# Notebook: a nanobody against a DUF1902 domain protein

The target is a DUF1902 domain-containing protein from Sphingomonadales. The binder is a nanobody, a single antibody domain that meets its target mainly through three variable loops, CDR1 to CDR3. Every verdict on binding here rests on a predicted interface score, and the structures are modelled too; nothing is measured. Residues are numbered sequentially along each chain, not by an antibody scheme.

Target sequence: MKPEPILSVQVAVEWDDEAGVWVATSDDVPGLTAEHADFRALQGIVLELIPVLLVENDMLPDLHGQQQLPVHIAASALAKGKALVAA

Starting binder sequence: QVQLVESGGGSAQPGGSLRLSCAVSGSTDSIKIVGWFRQAPGKQRELVARIIALGDRTNYADSVKGRFTISRDNGWNTVYLQSNSLKPEDSAVYYCNVFALGSGILEFPIYWGQGTQVTVSS

Co-folded model of the target and the binder:
Amino acid sequence: MKPEPILSVQVAVEWDDEAGVWVATSDDVPGLTAEHADFRALQGIVLELIPVLLVENDMLPDLHGQQQLPVHIAASALAKGKALVAA
Amino acid sequence: QVQLVESGGGSAQPGGSLRLSCAVSGSTDSIKIVGWFRQAPGKQRELVARIIALGDRTNYADSVKGRFTISRDNGWNTVYLQSNSLKPEDSAVYYCNVFALGSGILEFPIYWGQGTQVTVSS
């Protein structure tokens, strides 16, 4: 049975405190990993990489009437800190 | 919005050549991939060639490698398929296809042309 075309791309973006960058990955797009300190620049990089990686993975929808491929980006940041107590 | 019009189809003898054109209008700076596909009667539509805007990377079906070349003009207003050494099995309706970045930046619209017939005599 032919797999259904990919219907959307979910991208997870997380802040990496150690490296000082946003990191993008996606379970929908094998090999998608990108990083950048500027979130808007990262979005641009991700949107440029998605078509290329879908072609490389033979996943690009092309035959069954799909009119668009939505991209959903969910970003999170975990801020970790210590309160210094001068006692 | 992107609109696509194919041209350049027609009849050829075996070993001949045709140059197919895909005229692209609208938001051409949104183009990410332009592809050529073909469909013969009773068969499924198949990829022929792609050109990817990032780096002008090209990708070809094994059946056309060395015979067909995809290219574009500087503005992405026309994408070409130079089809050389044509064989009867190349006979099909040829469609161009655009995978673009949408105006909302979080989607890739997919556009198809109406097709142009290529017929290679046996």

In the starting pose, the binder sits against a target helix (Gln43 to Glu56), the loop after it (Leu60 to Gln67) and a neighboring strand (Gln68 to Ile73). CDR3 does most of the work. Binder Phe108 lies among target Leu47, Ile50, Pro51, Leu69 and Val71, while the backbones of binder Leu106, Phe108 and Ile110 hydrogen-bond to target Val71, Leu69 and Gln67. Binder Phe99 covers Pro51, Leu60 and Leu69. At the edges, binder Lys32 and Arg57 form salt bridges with target Glu48 and Glu56.

Each candidate below changes the current lead, and replaces it only if it is predicted to bind better.

## Candidate 1: Phe for Ile52, Pro for Leu54, Met for Ile105, Asp for Ile110

This candidate carries phenylalanine in place of Ile52, proline in place of Leu54, methionine in place of Ile105 and aspartate in place of Ile110. In CDR2, Ile52 touches target Val55 and Leu54 touches Val52. In CDR3, Ile105 has no steady contact, while Ile110 lies on Gln66, Gln67 and Gln68.

What these four mutations are predicted to do to binding is weaken it greatly, so the starting design remains the lead. The model finds no placement it trusts, leaving no new contacts to read. Aspartate swaps a greasy side chain for a charged one, a plausible cost, but four mutations arrive together and none can be singled out.

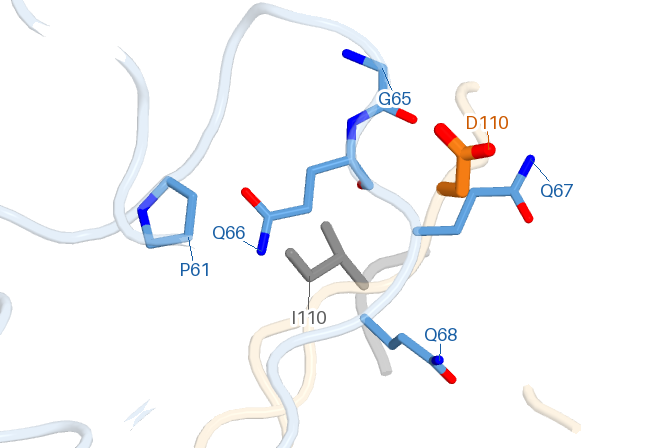
Aspartate in place of binder Ile110, laid onto the earlier design's pose near target Pro61, Gly65, Gln66, Gln67 and Gln68, with the old side chain gray, the new one orange and the target blue. Dashes in these pictures mark polar contacts in a single prediction; a bond that most other predictions lack is treated as absent in the text.

## Candidate 2: Ile for Leu54, Leu for Phe108

Isoleucine in place of Leu54 is a change of shape at the contact with target Val52. Leucine in place of Phe108 removes the aromatic ring that sits among Leu47, Ile50, Pro51, Leu69 and Val71.

Binding is evaluated for the pair, which is predicted to hurt it badly; the lead stays. Again no trustworthy pose emerges. Losing the ring may leave the greasy patch poorly filled, though this pair cannot separate the two mutations.

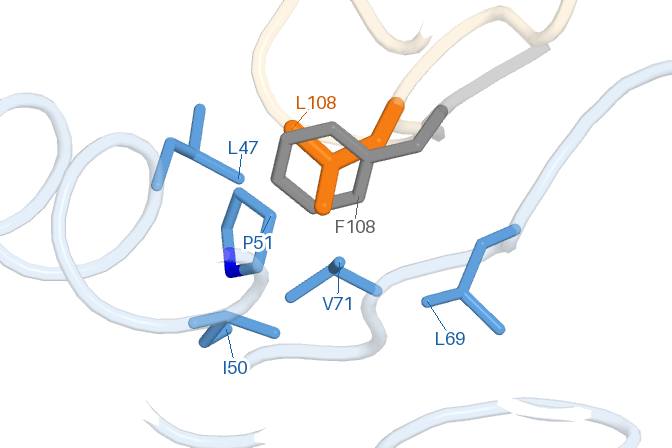
Leucine in place of binder Phe108, beside target Leu47, Ile50, Pro51, Leu69 and Val71.

## Candidate 3: Val for Phe108

Valine in place of Phe108 tests that position alone. The side chain stays greasy but becomes much smaller, facing the same five target residues.

Valine makes predicted binding far weaker, and the lead is unchanged. The model cannot settle on a pose. With nothing else altered, the loss belongs to this position, and the likely reason is size: valine is too small to replace the ring's contacts.

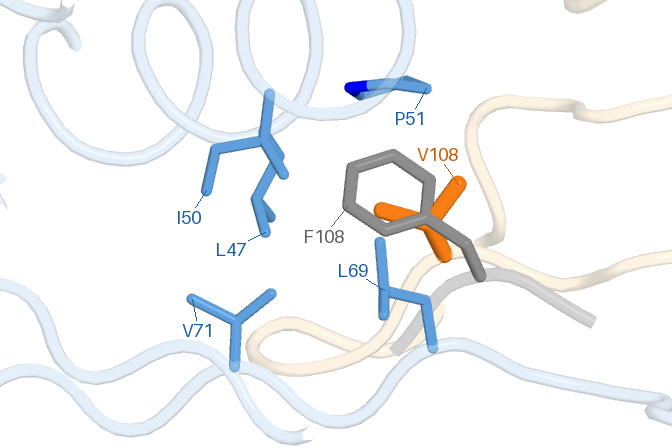
Valine in place of binder Phe108, beside target Leu47, Ile50, Pro51, Leu69 and Val71.

## Candidate 4: Leu for Phe99, Phe for Ile110

Here leucine stands in place of Phe99, which covers target Pro51, Leu60 and Leu69, and phenylalanine stands in place of Ile110, which lies along Gln66, Gln67 and Gln68.

What this pair is predicted to do to binding is strengthen it, by a large margin, and it becomes the current lead. Leu99 keeps only Pro51. Phe110 now reaches Leu60, Pro61 and Asp62 as well as Gln67 and Gln68, and its backbone bond to Gln67 persists. The larger aromatic surface at 110 probably helps, but the two mutations are not tested apart.

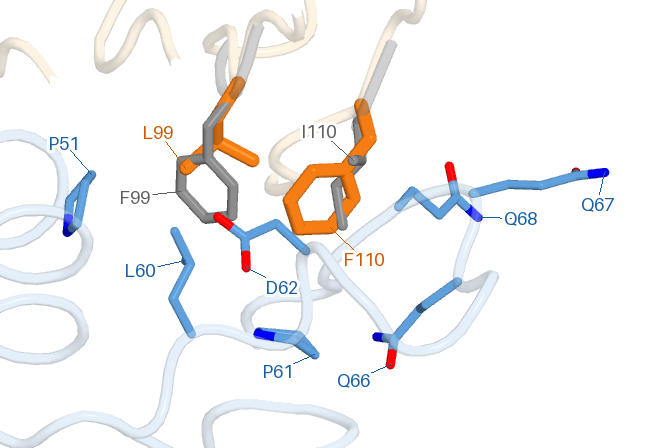
Phenylalanine in place of binder Ile110 and leucine in place of Phe99, near target Pro51, Leu60, Pro61, Asp62, Gln66, Gln67 and Gln68.

## Candidate 5: Asn for Pro109, Gly for Phe110

Asparagine in place of Pro109 changes a residue that only grazes target Gln67 and Gln68. Glycine in place of Phe110 deletes the side chain that covers Leu60, Pro61, Asp62, Gln67 and Gln68.

Binding is evaluated for this pair, which is predicted to hurt it, so the lead holds. Gly110 keeps the backbone bond to Gln67 and nothing more. Binder Trp112 gains a hydrogen bond to the backbone of Leu63, but framework residues Phe37 and Arg45 lose their contacts with Asp62 and Leu63. The missing ring is a likely cause, with asparagine's share unknown.

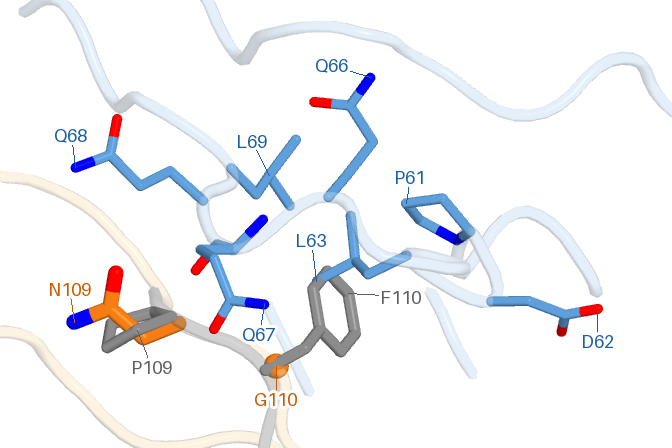
Glycine in place of binder Phe110 and asparagine in place of Pro109, near target Pro61, Asp62, Leu63, Gln66, Gln67, Gln68 and Leu69.

## Candidate 6: Ala for Leu106, Tyr for Glu107, Lys for Phe108, Leu for Phe110

Four neighbors in CDR3 change: alanine in place of Leu106, tyrosine in place of Glu107, lysine in place of Phe108 and leucine in place of Phe110. Leu106 touches target Leu47 and Ile73, Glu107 brushes the strand from Gln68 to Val71, and the two phenylalanines fill the surfaces already described.

Together these mutations make predicted binding far weaker, and the lead is kept. No reliable pose results. A charged lysine suits the greasy surroundings of position 108 poorly, which may contribute, but the blame cannot be divided.

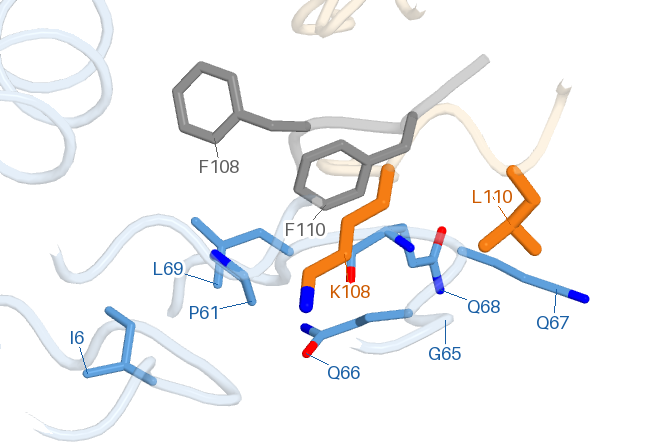
Lysine in place of binder Phe108 and leucine in place of Phe110, laid onto the earlier design's pose near target Ile6, Pro61, Gly65, Gln66, Gln67, Gln68 and Leu69.

## Candidate 7: Tyr for Phe108

Tyrosine in place of Phe108 keeps the ring and adds a hydroxyl group, facing Leu47, Ile50, Pro51, Leu69 and Val71.

What tyrosine is predicted to do to binding is weaken it, so the lead stays. Tyr108 retains all the old contacts and even adds a side-chain hydrogen bond to the backbone of Leu47. Elsewhere, however, the salt bridge between binder Arg50 and target Asp62 disappears, as do contacts from Phe37 and Arg45. Perhaps the polar hydroxyl fits this greasy site less comfortably.

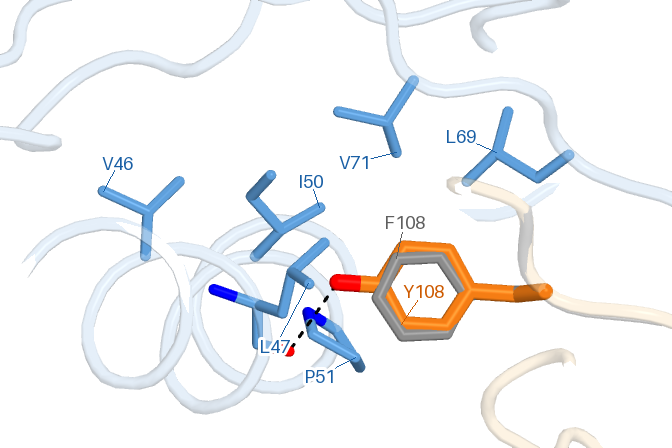
Tyrosine in place of binder Phe108, near target Val46, Leu47, Ile50, Pro51, Leu69 and Val71.

## Candidate 8: Val for Leu99, Lys for Leu106

Valine in place of Leu99 shortens a side chain resting on target Pro51. Lysine in place of Leu106 puts a charge where leucine touches Leu47 and Ile73.

Binding is evaluated for this pair, which is predicted neither to help nor to hurt it noticeably; the lead is not replaced. Val99 merely grazes Leu60, and Lys106 keeps only its backbone bond to Val71. Phe110 gains Gln66 and Leu69, and Glu107 gains Gln68, which may offset the losses.

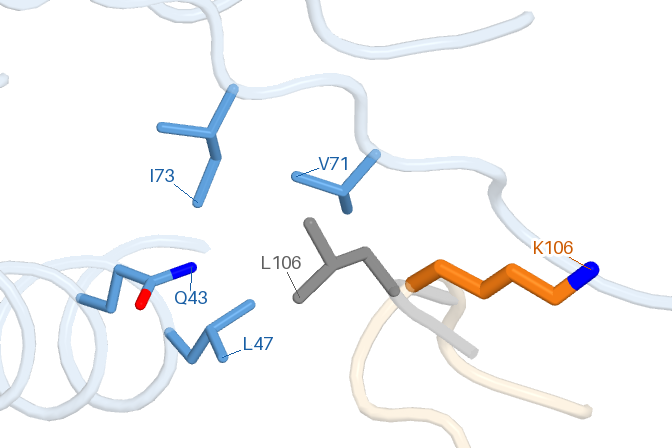
Lysine in place of binder Leu106, near target Gln43, Leu47, Val71 and Ile73.

## Candidate 9: Thr for Phe110

Threonine in place of Phe110 isolates this position, exchanging a large ring for a small, partly polar side chain where the lead covers Leu60, Pro61, Asp62, Gln67 and Gln68.

Threonine makes predicted binding far weaker, and the lead remains. Thr110 touches Leu63 and Gln67, keeps the backbone bond to Gln67 and adds a side-chain bond to that residue's backbone. The Arg50 salt bridge to Asp62 is lost. The extra hydrogen bond apparently does not repay the lost aromatic surface.

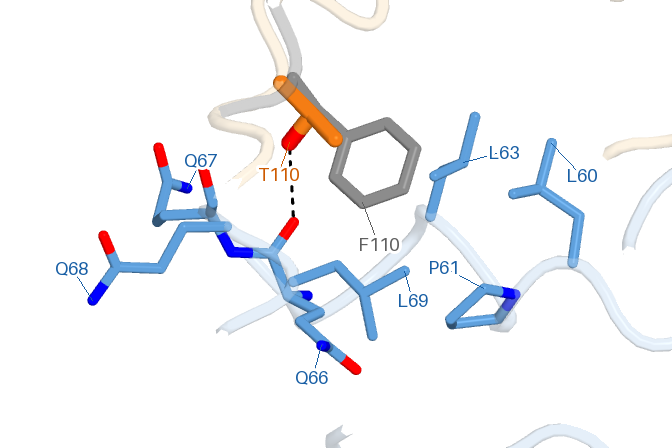
Threonine in place of binder Phe110, near target Leu60, Pro61, Leu63, Gln66, Gln67, Gln68 and Leu69.

## Candidate 10: Ser for Pro109

Serine in place of Pro109 is a single change beside Phe110. Proline only grazes target Gln67 and Gln68.

What serine is predicted to do to binding is strengthen it, and this candidate becomes the current lead. Ser109 itself touches the target as lightly as before. Glu107 gains contacts with Gln68 and Pro70, while Phe110 gives up Gln68. Serine lacks proline's rigid ring, so the loop may settle more easily, but the contacts do not really explain the gain.

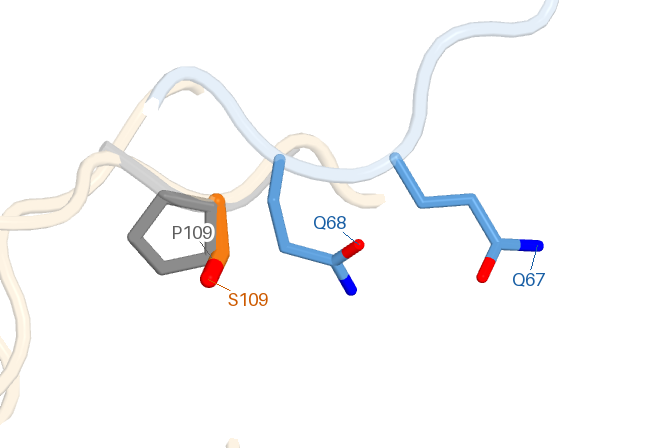
Serine in place of binder Pro109, near target Gln67 and Gln68.

## Candidate 11: Met for Lys32, Ile for Phe108

Methionine in place of Lys32 removes the charge that pairs with target Glu48. Isoleucine in place of Phe108 again replaces the central ring with a smaller greasy group.

Binding is evaluated for this pair, which is predicted to hurt it severely; the lead stands. Met32 still touches Glu48 and Pro51, without a salt bridge. Ile108 keeps its backbone bond but loses contact with Leu47 and Val71. Lost charge pairing and lost bulk could both matter.

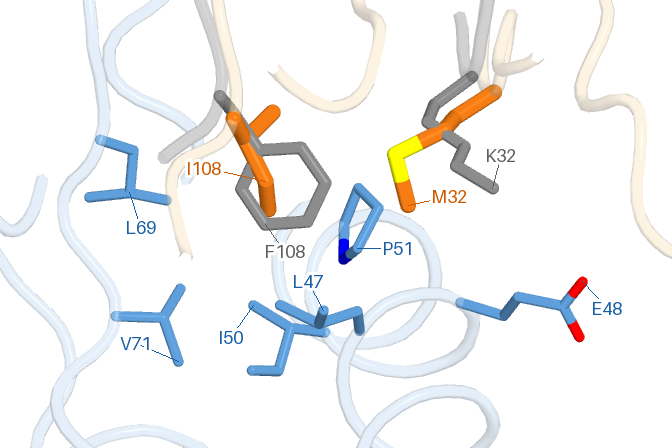
Isoleucine in place of binder Phe108 and methionine in place of Lys32, near target Leu47, Glu48, Ile50, Pro51, Leu69 and Val71.

## Candidate 12: Leu for Ile52, Leu for Phe108

Leucine in place of Ile52 is a small reshaping at target Val55. Leucine in place of Phe108 returns to the central site, this time on the newer lead.

The pair makes predicted binding far weaker, and the lead is retained. Leu52 shifts from Val55 to Val52. Leu108 holds only Pro51 and Leu69, plus its backbone bond, and the Arg50 salt bridge to Asp62 is absent. The smaller side chain at 108 is a reasonable suspect, not an isolated cause.

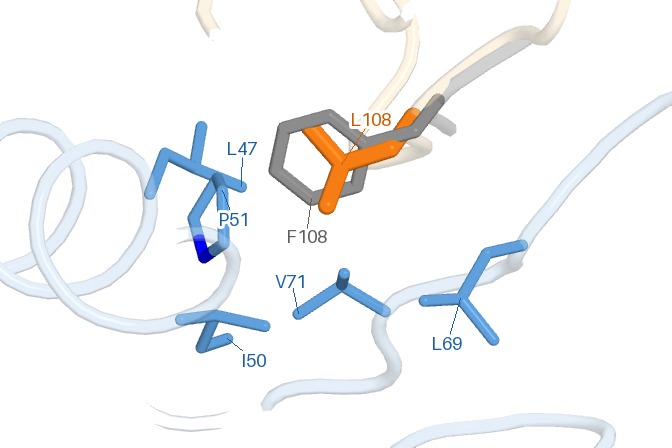
Leucine in place of binder Phe108, near target Leu47, Ile50, Pro51, Leu69 and Val71.

## Candidate 13: Ile for Asn97, Val for Leu106

Isoleucine in place of Asn97 alters a residue that grazes target Asp62. Valine in place of Leu106 trims a side chain touching Leu47, Val71 and Ile73.

What this pair is predicted to do to binding is weaken it greatly, so the lead does not move. Ile97 grazes Leu60 instead, and Val106 retains only its backbone bond to Val71. Arg50 also loses Asp62. Reduced greasy contact at 106 may contribute, but the pair leaves the cause open.

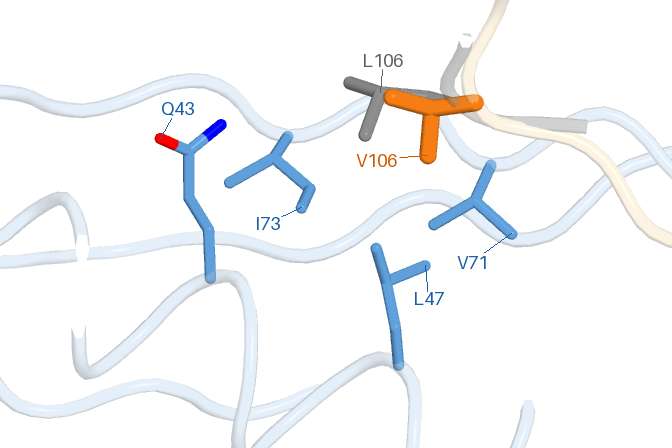
Valine in place of binder Leu106, near target Gln43, Leu47, Val71 and Ile73.

## Candidate 14: Trp for Leu54

Tryptophan in place of Leu54 puts a much larger aromatic group in CDR2, where leucine touches target Val52.

Binding is evaluated for tryptophan here, which is predicted to make little difference; the lead is kept. Trp54 holds Val52 and adds Leu49. That extra contact seems to bring no clear benefit.

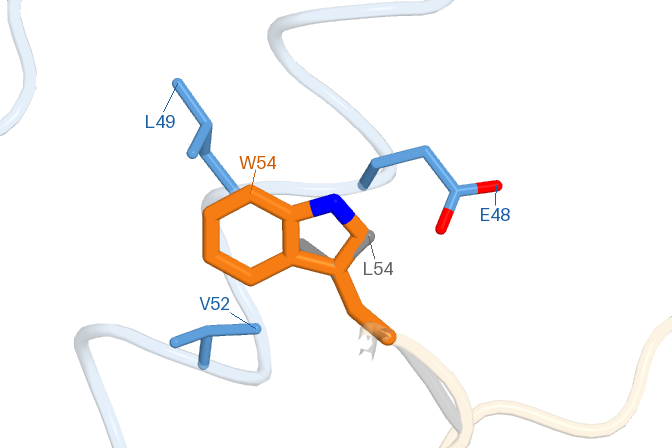
Tryptophan in place of binder Leu54, near target Glu48, Leu49 and Val52.

## Candidate 15: Lys for Arg50

Lysine in place of Arg50 preserves the positive charge. The arginine touches target Val55 and Leu60 and forms a salt bridge with Asp62.

Lysine makes predicted binding far weaker, and the lead survives. Lys50 touches only Val55, and the salt bridge is gone. Lysine's shorter side chain and smaller charged group probably cannot replace what arginine does here.

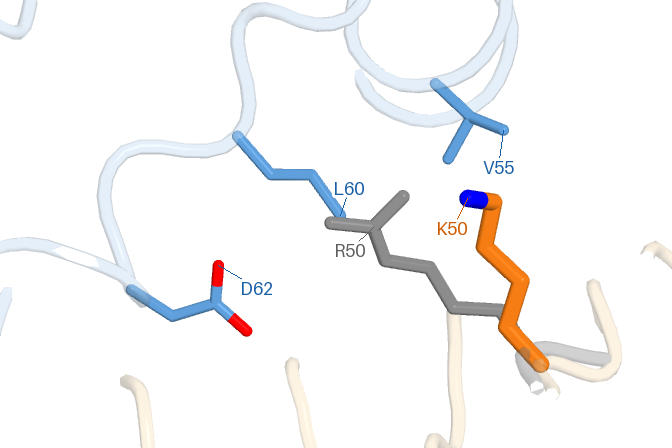
Lysine in place of binder Arg50, near target Val55, Leu60 and Asp62.

## Candidate 16: His for Asn59

Histidine in place of Asn59 brings a ring to a CDR2 position that only grazes target Val55.

What histidine is predicted to do to binding is leave it about as it is, so the lead does not change. His59 makes fuller contact with Val55, yet this modest addition at the edge apparently counts for little by itself.

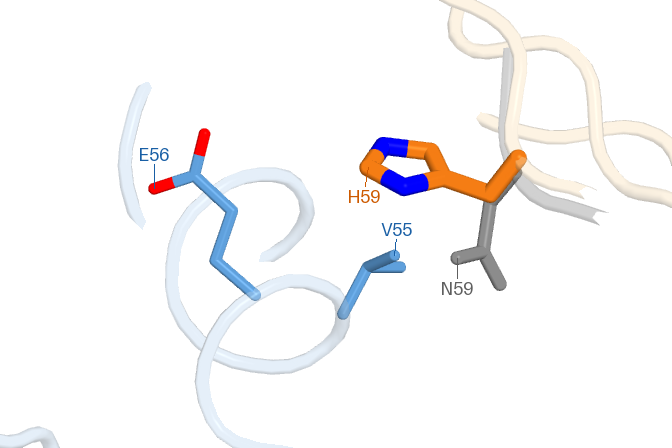
Histidine in place of binder Asn59, near target Val55 and Glu56.

## Candidate 17: Leu for Ile52, His for Asn59, Phe for Leu99, Ser for Ile105

Four mutations combine: leucine in place of Ile52, histidine in place of Asn59, phenylalanine in place of Leu99 and serine in place of Ile105. Ile52 touches target Val55, Asn59 grazes it, Leu99 rests on Pro51, and Ile105 has no steady contact.

Binding is evaluated for the set, which is predicted to help it, and this candidate takes the lead. Leu52 reaches Val52 and Val55, His59 touches Val55, and Phe99 regains Pro51, Leu60 and Leu69. Ser105 barely meets Leu47. Some contacts from Leu106 and Phe108 are lost. Wider greasy contact may explain the gain, but its source among the four is unresolved.

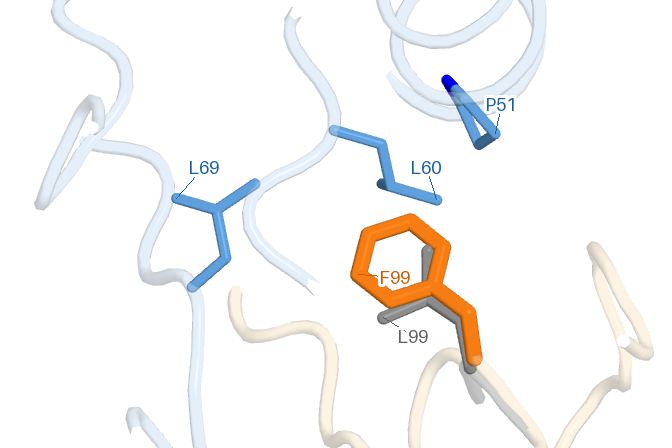
Phenylalanine in place of binder Leu99, near target Pro51, Leu60 and Leu69.

## The overall best

Candidate 17 is the overall best, predicted to bind far better than the starting design. It differs from that design by Leu52, His59, Ser105, Ser109 and Phe110; position 99 is phenylalanine again.

Final binder sequence: QVQLVESGGGSAQPGGSLRLSCAVSGSTDSIKIVGWFRQAPGKQRELVARILALGDRTHYADSVKGRFTISRDNGWNTVYLQSNSLKPEDSAVYYCNVFALGSGSLEFSFYWGQGTQVTVSS

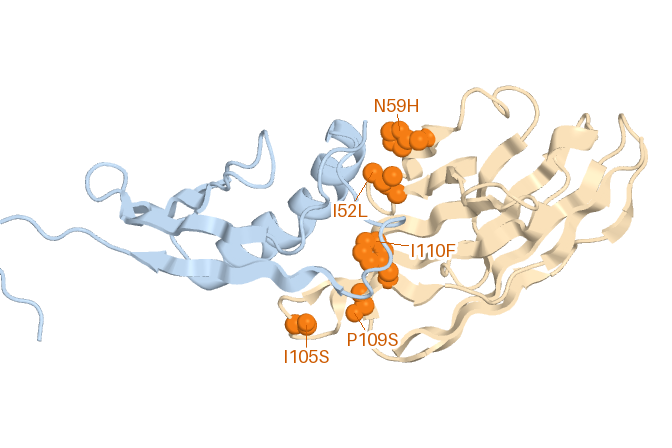
The whole final complex, with the target pale blue, the binder pale orange and the side chains that differ from the start shown as orange spheres.

## What this target wants from a binder

The predictions favor a large, greasy aromatic side chain at binder position 108, against target Leu47, Ile50, Pro51 and Val71. Phenylalanine outranks every replacement tried. Valine and tyrosine fail on their own, tyrosine less severely; leucine, isoleucine and lysine fail only in company, so their individual costs are less certain.

Position 110 also favors phenylalanine, over Leu60, Pro61 and Asp62. Threonine alone is far worse, even with its backbone bond intact: that bond is not enough without the ring. Position 50 favors arginine, which pairs with Asp62; lysine shows that positive charge alone does not suffice.

Other positions are more forgiving or less clear. Serine is favored over proline at 109, for reasons the contacts leave uncertain. Tryptophan at 54 and histidine at 59 change little alone. Position 99 appears as both leucine and phenylalanine in successive leads, and 106 tolerates lysine in one pair while valine appears in a failing one, so neither yields a firm rule.

The predictions therefore favor keeping Phe108, Phe110 and Arg50, and exploring CDR2 around Val52 and Val55. They advise against shrinking the two aromatics or trading their surface for an extra hydrogen bond.